Engineer: The surface this antibody Fv covers on its target, an FeS cluster biogenesis domain-containing protein, includes a helix and an aromatic loop flanked by strands.

The target sequence: MIADNIIIMMCITDEATGIIQEMQKEMTPDLYLTLFSGGVGCGAPVIKLEMKPALEDDIIENISGFEIRIRPAIMKFLPDAEILVEDTFWGKKLKVKTVYGCR

The starting antibody: VH: QVQLLQSGAELVRPGSSVKISCKASGYTSALSNTHWVKQRPGQGLEWIGQIENLFGTAHYNGNFRDKATLTADKSSSTAYMHLSSLTSEDSAVYFCARTFFLPKPTLYWGQGTLVTVSA VL: DIQMTQSPASLSVSVGETVTITCRASENIDDELIWYQQKQGKSPQLLVYAADILADGVPSRFSGSGSGTQYSLKINSLQSEDFGSYYCQHYYTYPYTFGAGTKLEIK

Numbering is sequential along each chain. How do they meet?

Analyst: The structures and binding outcomes here are all computed, not measured. Both antibody chains surround target loop residues F89 and W90, while CDR-H1 and CDR-H2 reach the helix.

Engineer: What happens with heavy-chain F100→I and L102→I?

Analyst: Predicted binding is about the same. I100 makes a backbone hydrogen bond with target W90, which F100 only grazes, and position 102 trades a faint touch on target M27 for packing against M23. The parent sequence stays.

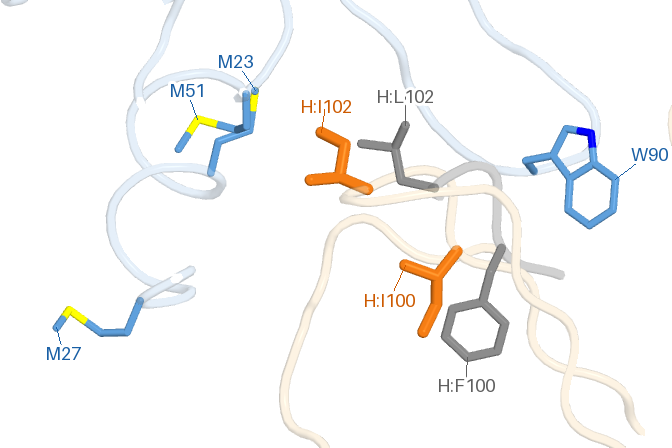
Heavy-chain F100→I and L102→I near target M23, M27 and W90, with old side chains gray, new ones orange and target residues blue. The close-ups each come from a single predicted structure, whose polar contacts are dashed; the discussion ignores those that don't recur across predictions.

Engineer: And light-chain I34→Y with Y91→R?

Analyst: This mutant is predicted to bind far worse. Both original residues rest against target F89 and W90. Added bulk and charge may disrupt that pocket, but the mutant cannot be placed reliably.

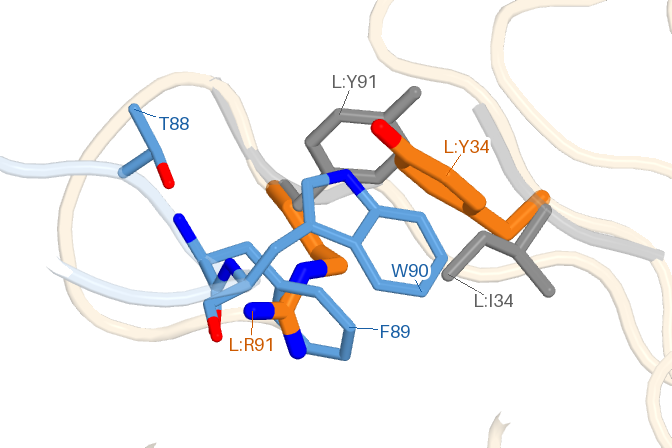
Light-chain I34→Y and Y91→R, overlaid on the parent's pose beside target F89 and W90.

Engineer: What about heavy-chain S29→H and H35→W?

Analyst: They are expected to reduce affinity. H29 preserves the hydrogen bond to target E26. W35 still packs against target F89 but loses histidine's bond to its backbone, the likelier cost.

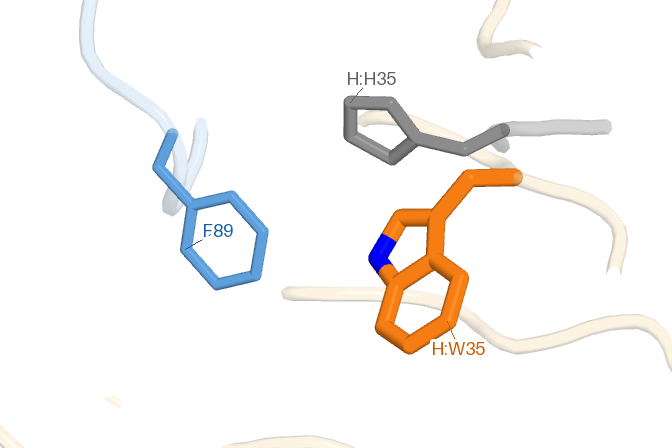
Heavy-chain H35→W beside target F89.

Engineer: Heavy-chain F101→E with L107→F?

Analyst: Expected affinity hardly moves. E101 retains packing against target W90 and K93 and adds a hydrogen bond to T88, while F107 covers target F89 and W90 as leucine does. Neither substitution is kept.

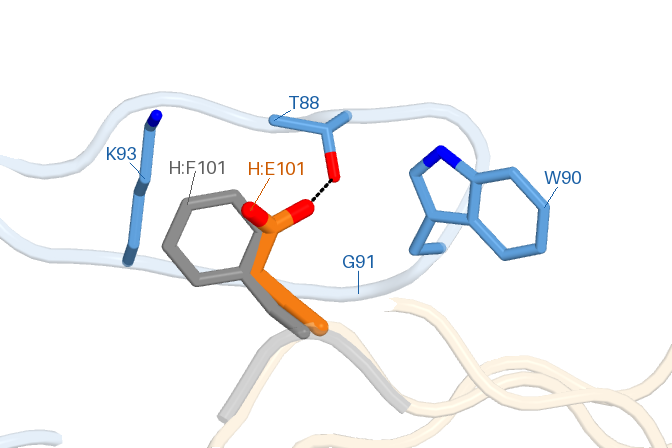
Heavy-chain F101→E with target T88, W90 and K93.

Engineer: How do heavy-chain T99→R and light-chain Q89→S fare?

Analyst: The pair is predicted to bind much worse. T99 nestles against target F89 and W90 and hydrogen-bonds to their backbone, whereas light-chain Q89 is peripheral. Arginine may not fit, though there is no dependable pose to confirm it.

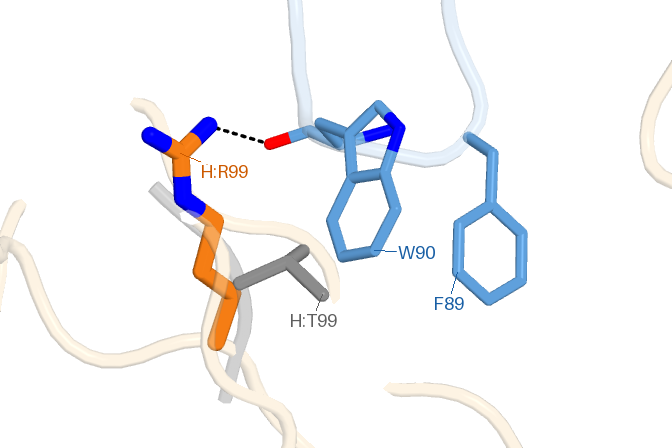
Heavy-chain T99→R beside target F89 and W90.

Engineer: Take heavy-chain L31→I with light-chain Y94→R.

Analyst: This mutant is predicted to bind better and becomes the parent sequence. I31 keeps leucine's packing on target I19 and E22 and also reaches M23. R94 forms a salt bridge with target D87, where tyrosine has no lasting contact. Either substitution could supply the gain.

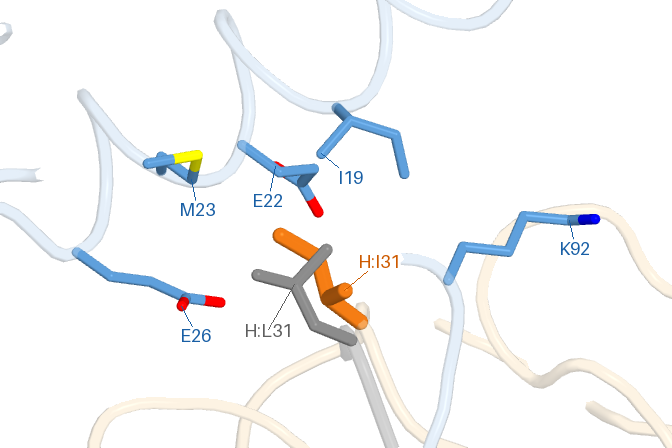
Heavy-chain L31→I among target I19, E22 and M23.

Engineer: What of heavy-chain N33→W and light-chain Y91→L?

Analyst: They are expected to reduce affinity sharply. L91 maintains the loop packing. W33 lies against target D87, G91 and K92 and still bonds to the T88 backbone, but no longer to F89. Heavy-chain E52 also loses its salt bridge to target K92, suggesting that the large ring displaces its neighbours.

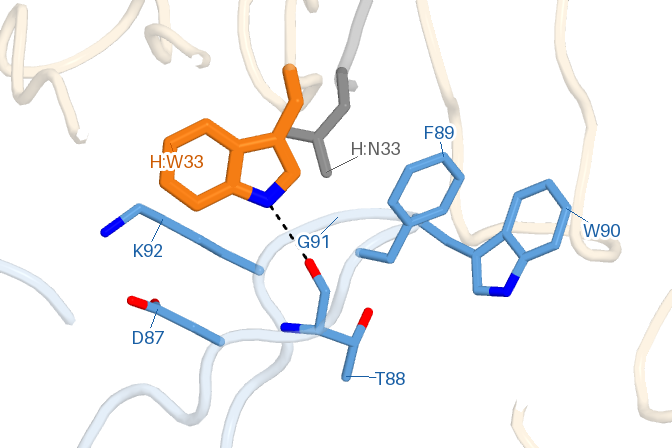
Heavy-chain N33→W along target D87 through K92.

Engineer: Heavy-chain I31→L with L107→Q?

Analyst: Predicted binding is worse. L31 gives up packing on target E22 and M23, although it gains a backbone bond to K92. Polar Q107 only brushes target F89 and W90, so lost packing at either site may be responsible.

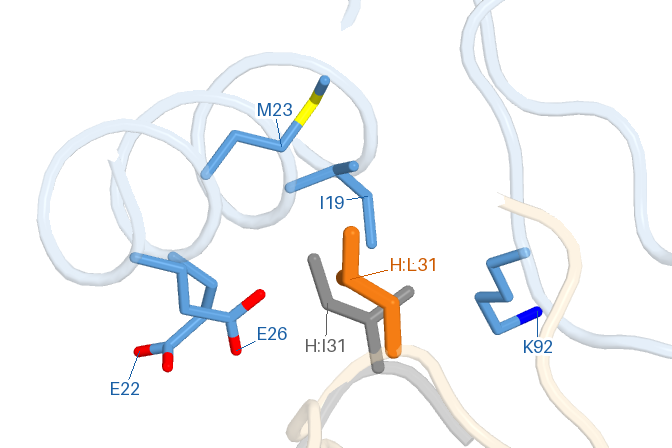
Heavy-chain I31→L near target I19, E22, M23 and K92.

Engineer: And heavy-chain F55→R with light-chain Y91→W?

Analyst: That mutant is predicted to bind far worse. F55 lies across target E15, I19 and K92, while arginine scarcely reaches E15. W91 stays against the loop. New contacts elsewhere, including a hydrogen bond from heavy-chain H59 to target D87, apparently cannot compensate.

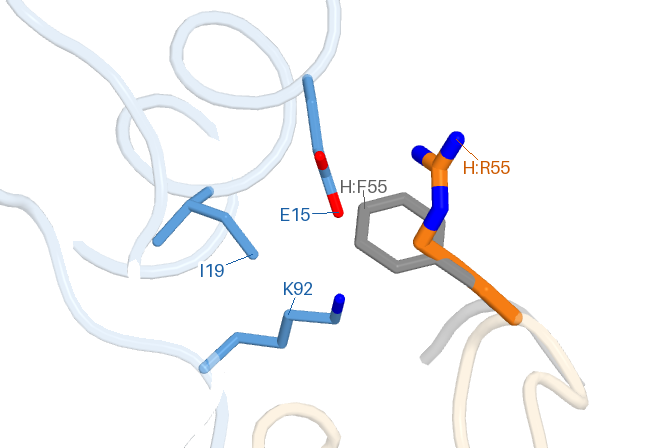
Heavy-chain F55→R with target E15, I19 and K92.

Engineer: How about heavy-chain N33→L and light-chain Y91→F?

Analyst: Together they are expected to reduce affinity. Both pack against the loop, but leucine's side chain cannot reproduce asparagine's hydrogen bonds to the backbone of target T88 and F89. The salt bridge from heavy-chain E52 to target K92 also disappears.

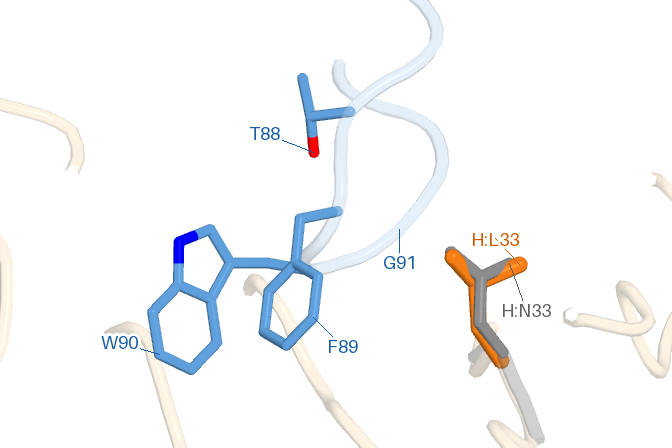
Heavy-chain N33→L beside target T88 through G91.

Engineer: What do heavy-chain F100→Y and F101→P do?

Analyst: They are expected to enhance affinity, and both enter the parent sequence. Y100 keeps the backbone bond to target W90 that F100 makes in the current parent. P101 retains packing on target W90 and K93 and adds G91. Proline may steady CDR-H3, but its effect is not isolated. Elsewhere, heavy-chain I31 leaves target I19, and heavy-chain K74 gains a salt bridge to target E22 while approaching like-charged K25.

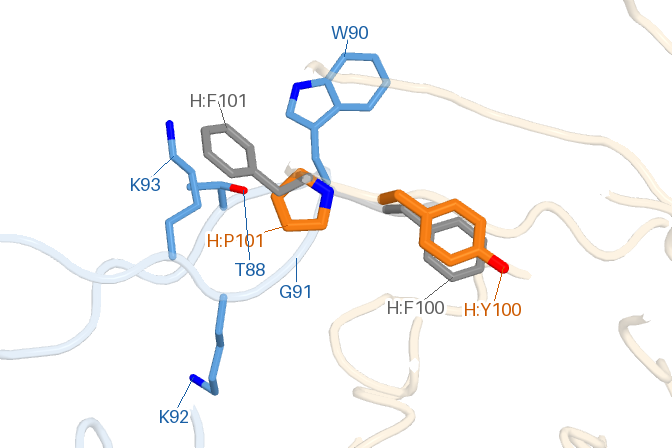
Heavy-chain F100→Y and F101→P near target W90, G91 and K93.

Engineer: Consider heavy-chain T99→V with light-chain R94→Y.

Analyst: A large drop in affinity is predicted. Valine packs like threonine but lacks the hydroxyl for bonding to the backbone of target F89 and W90, and heavy-chain Y100 loses its backbone bond too. Y94 forfeits the salt bridge to target D87, so both substitutions may contribute.

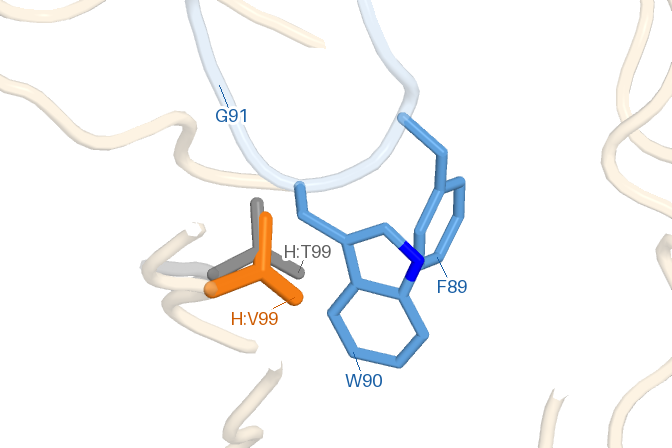
Heavy-chain T99→V with target F89, W90 and G91.

Engineer: Heavy-chain E52→R and F55→I?

Analyst: The mutant is predicted to bind much worse. R52 pairs with target D87, but replaces the salt bridge to K92 with a close like charge. I55 holds none of phenylalanine's contacts with target E15, G18, I19 and K92, and CDR-H1 loses some of its helix contacts as well.

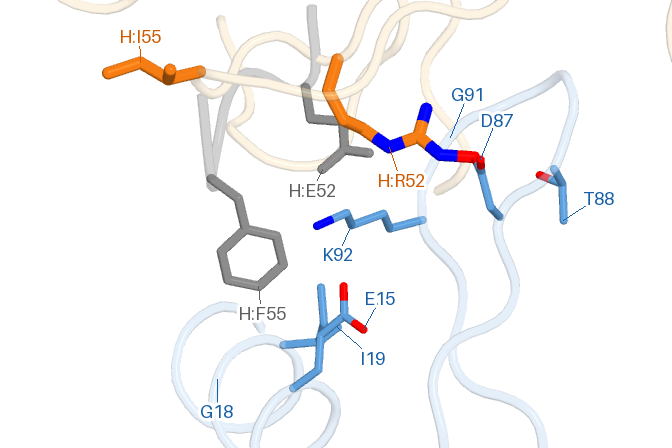
Heavy-chain E52→R and F55→I among target E15, I19, D87 and K92.

Engineer: What if heavy-chain I31→L comes with Y100→S?

Analyst: Expected affinity falls steeply. L31 exchanges packing on target E22 for I19 and a backbone bond to K92, while S100 keeps its backbone bond to target W90. These contacts do not explain so large a loss.

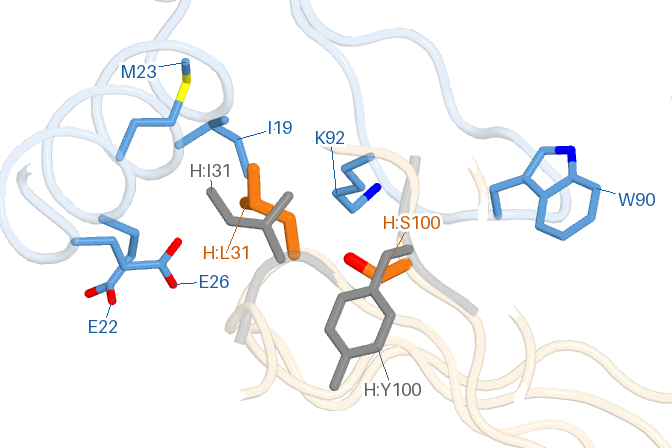
Heavy-chain I31→L and Y100→S near target I19, E22, W90 and K92.

Engineer: And heavy-chain Y27→W with S29→D?

Analyst: They are expected to reduce affinity greatly. W27 loses a marginal touch on target E26, and D29 loses serine's hydrogen bond to it. Aspartate is plausibly repelled by this acidic stretch of helix. The salt bridge from heavy-chain K74 to target E22 also goes.

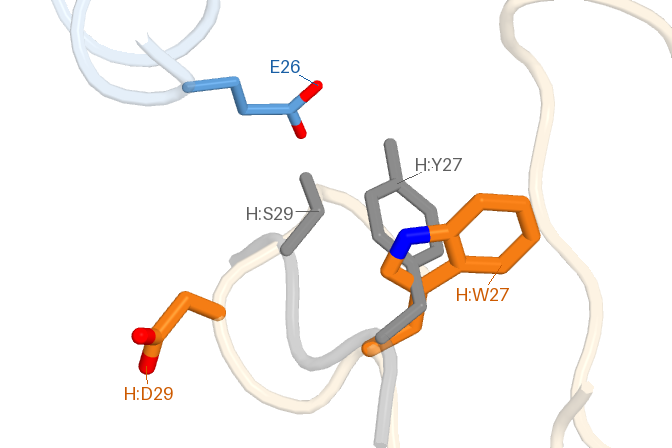
Heavy-chain Y27→W and S29→D beside target E26.

Engineer: How does heavy-chain Y100→D with light-chain Y91→W compare?

Analyst: It is predicted to bind far worse. W91 still packs against target F89 and W90, but D100 loses the backbone bond to W90. Heavy-chain S29 and I31 also slip from their helix partners, suggesting a wider shift despite some new contacts.

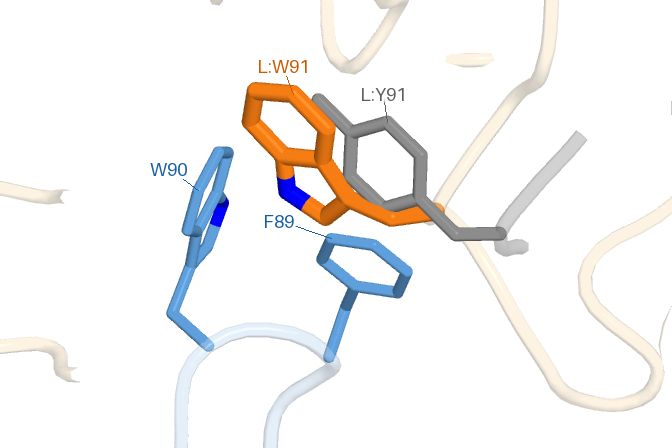
Light-chain Y91→W with target F89 and W90.

Engineer: Heavy-chain E52→D with T106→R?

Analyst: Predicted affinity is essentially unchanged, so the parent sequence stays. The shorter D52 keeps the salt bridge to target K92 and avoids the like charge of D87. Position 106 only skims target W90 either way.

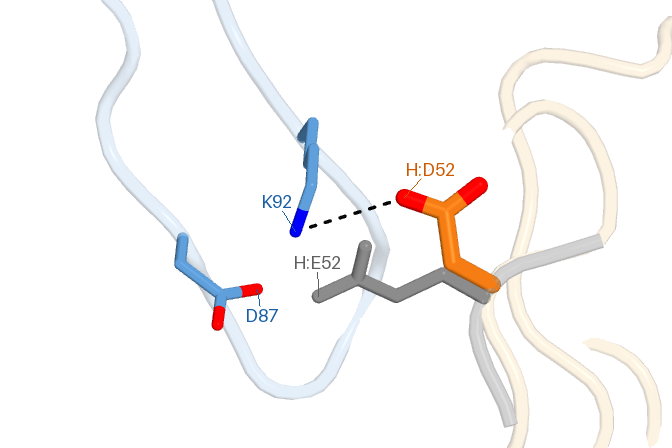
Heavy-chain E52→D near target D87 and K92.

Engineer: Which design is best overall?

Analyst: The one carrying heavy-chain L31→I, F100→Y and F101→P with light-chain Y94→R. It is predicted to bind far better than the start, with a confidently modelled interface.

Its sequence: VH: QVQLLQSGAELVRPGSSVKISCKASGYTSAISNTHWVKQRPGQGLEWIGQIENLFGTAHYNGNFRDKATLTADKSSSTAYMHLSSLTSEDSAVYFCARTYPLPKPTLYWGQGTLVTVSA VL: DIQMTQSPASLSVSVGETVTITCRASENIDDELIWYQQKQGKSPQLLVYAADILADGVPSRFSGSGSGTQYSLKINSLQSEDFGSYYCQHYYTRPYTFGAGTKLEIK

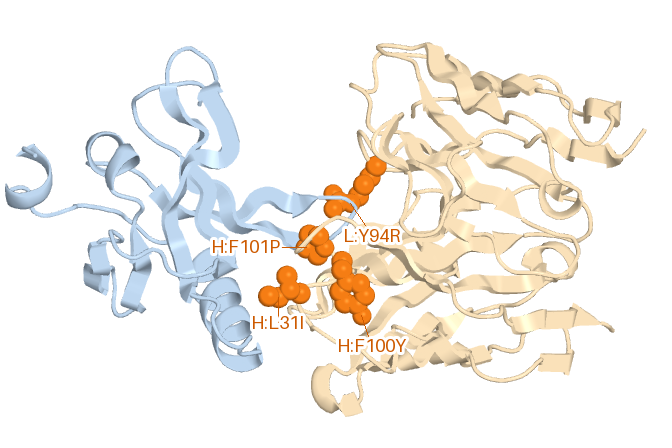
The whole final complex, with the target pale blue, the antibody pale orange and side chains that differ from the start as orange spheres.

Engineer: So what does this target want from a binder?

Analyst: The substitutions come in pairs, so individual preferences are inferences. The predictions favor a largely hydrophobic pocket for target F89 and W90, built from heavy-chain P105 and L107 and light-chain I34, Y49, Y91 and Y96. Phenylalanine also seems tolerated at heavy-chain 107. They favor hydrogen bonds to the target backbone from heavy-chain N33, H35 and T99, with Y100 and P101 alongside.

The flanking charges are best matched by arginine at light-chain 94 for target D87, and an acid at heavy-chain 52 for target K92. Along the helix, the favored heavy-chain residues are neutral, polar S29, branched I31 and aromatic F55. The predictions argue against putting charge into the pocket, replacing its hydrogen-bonding side chains with hydrophobic ones, removing the ring at heavy-chain 55, or placing an acid beside target E26.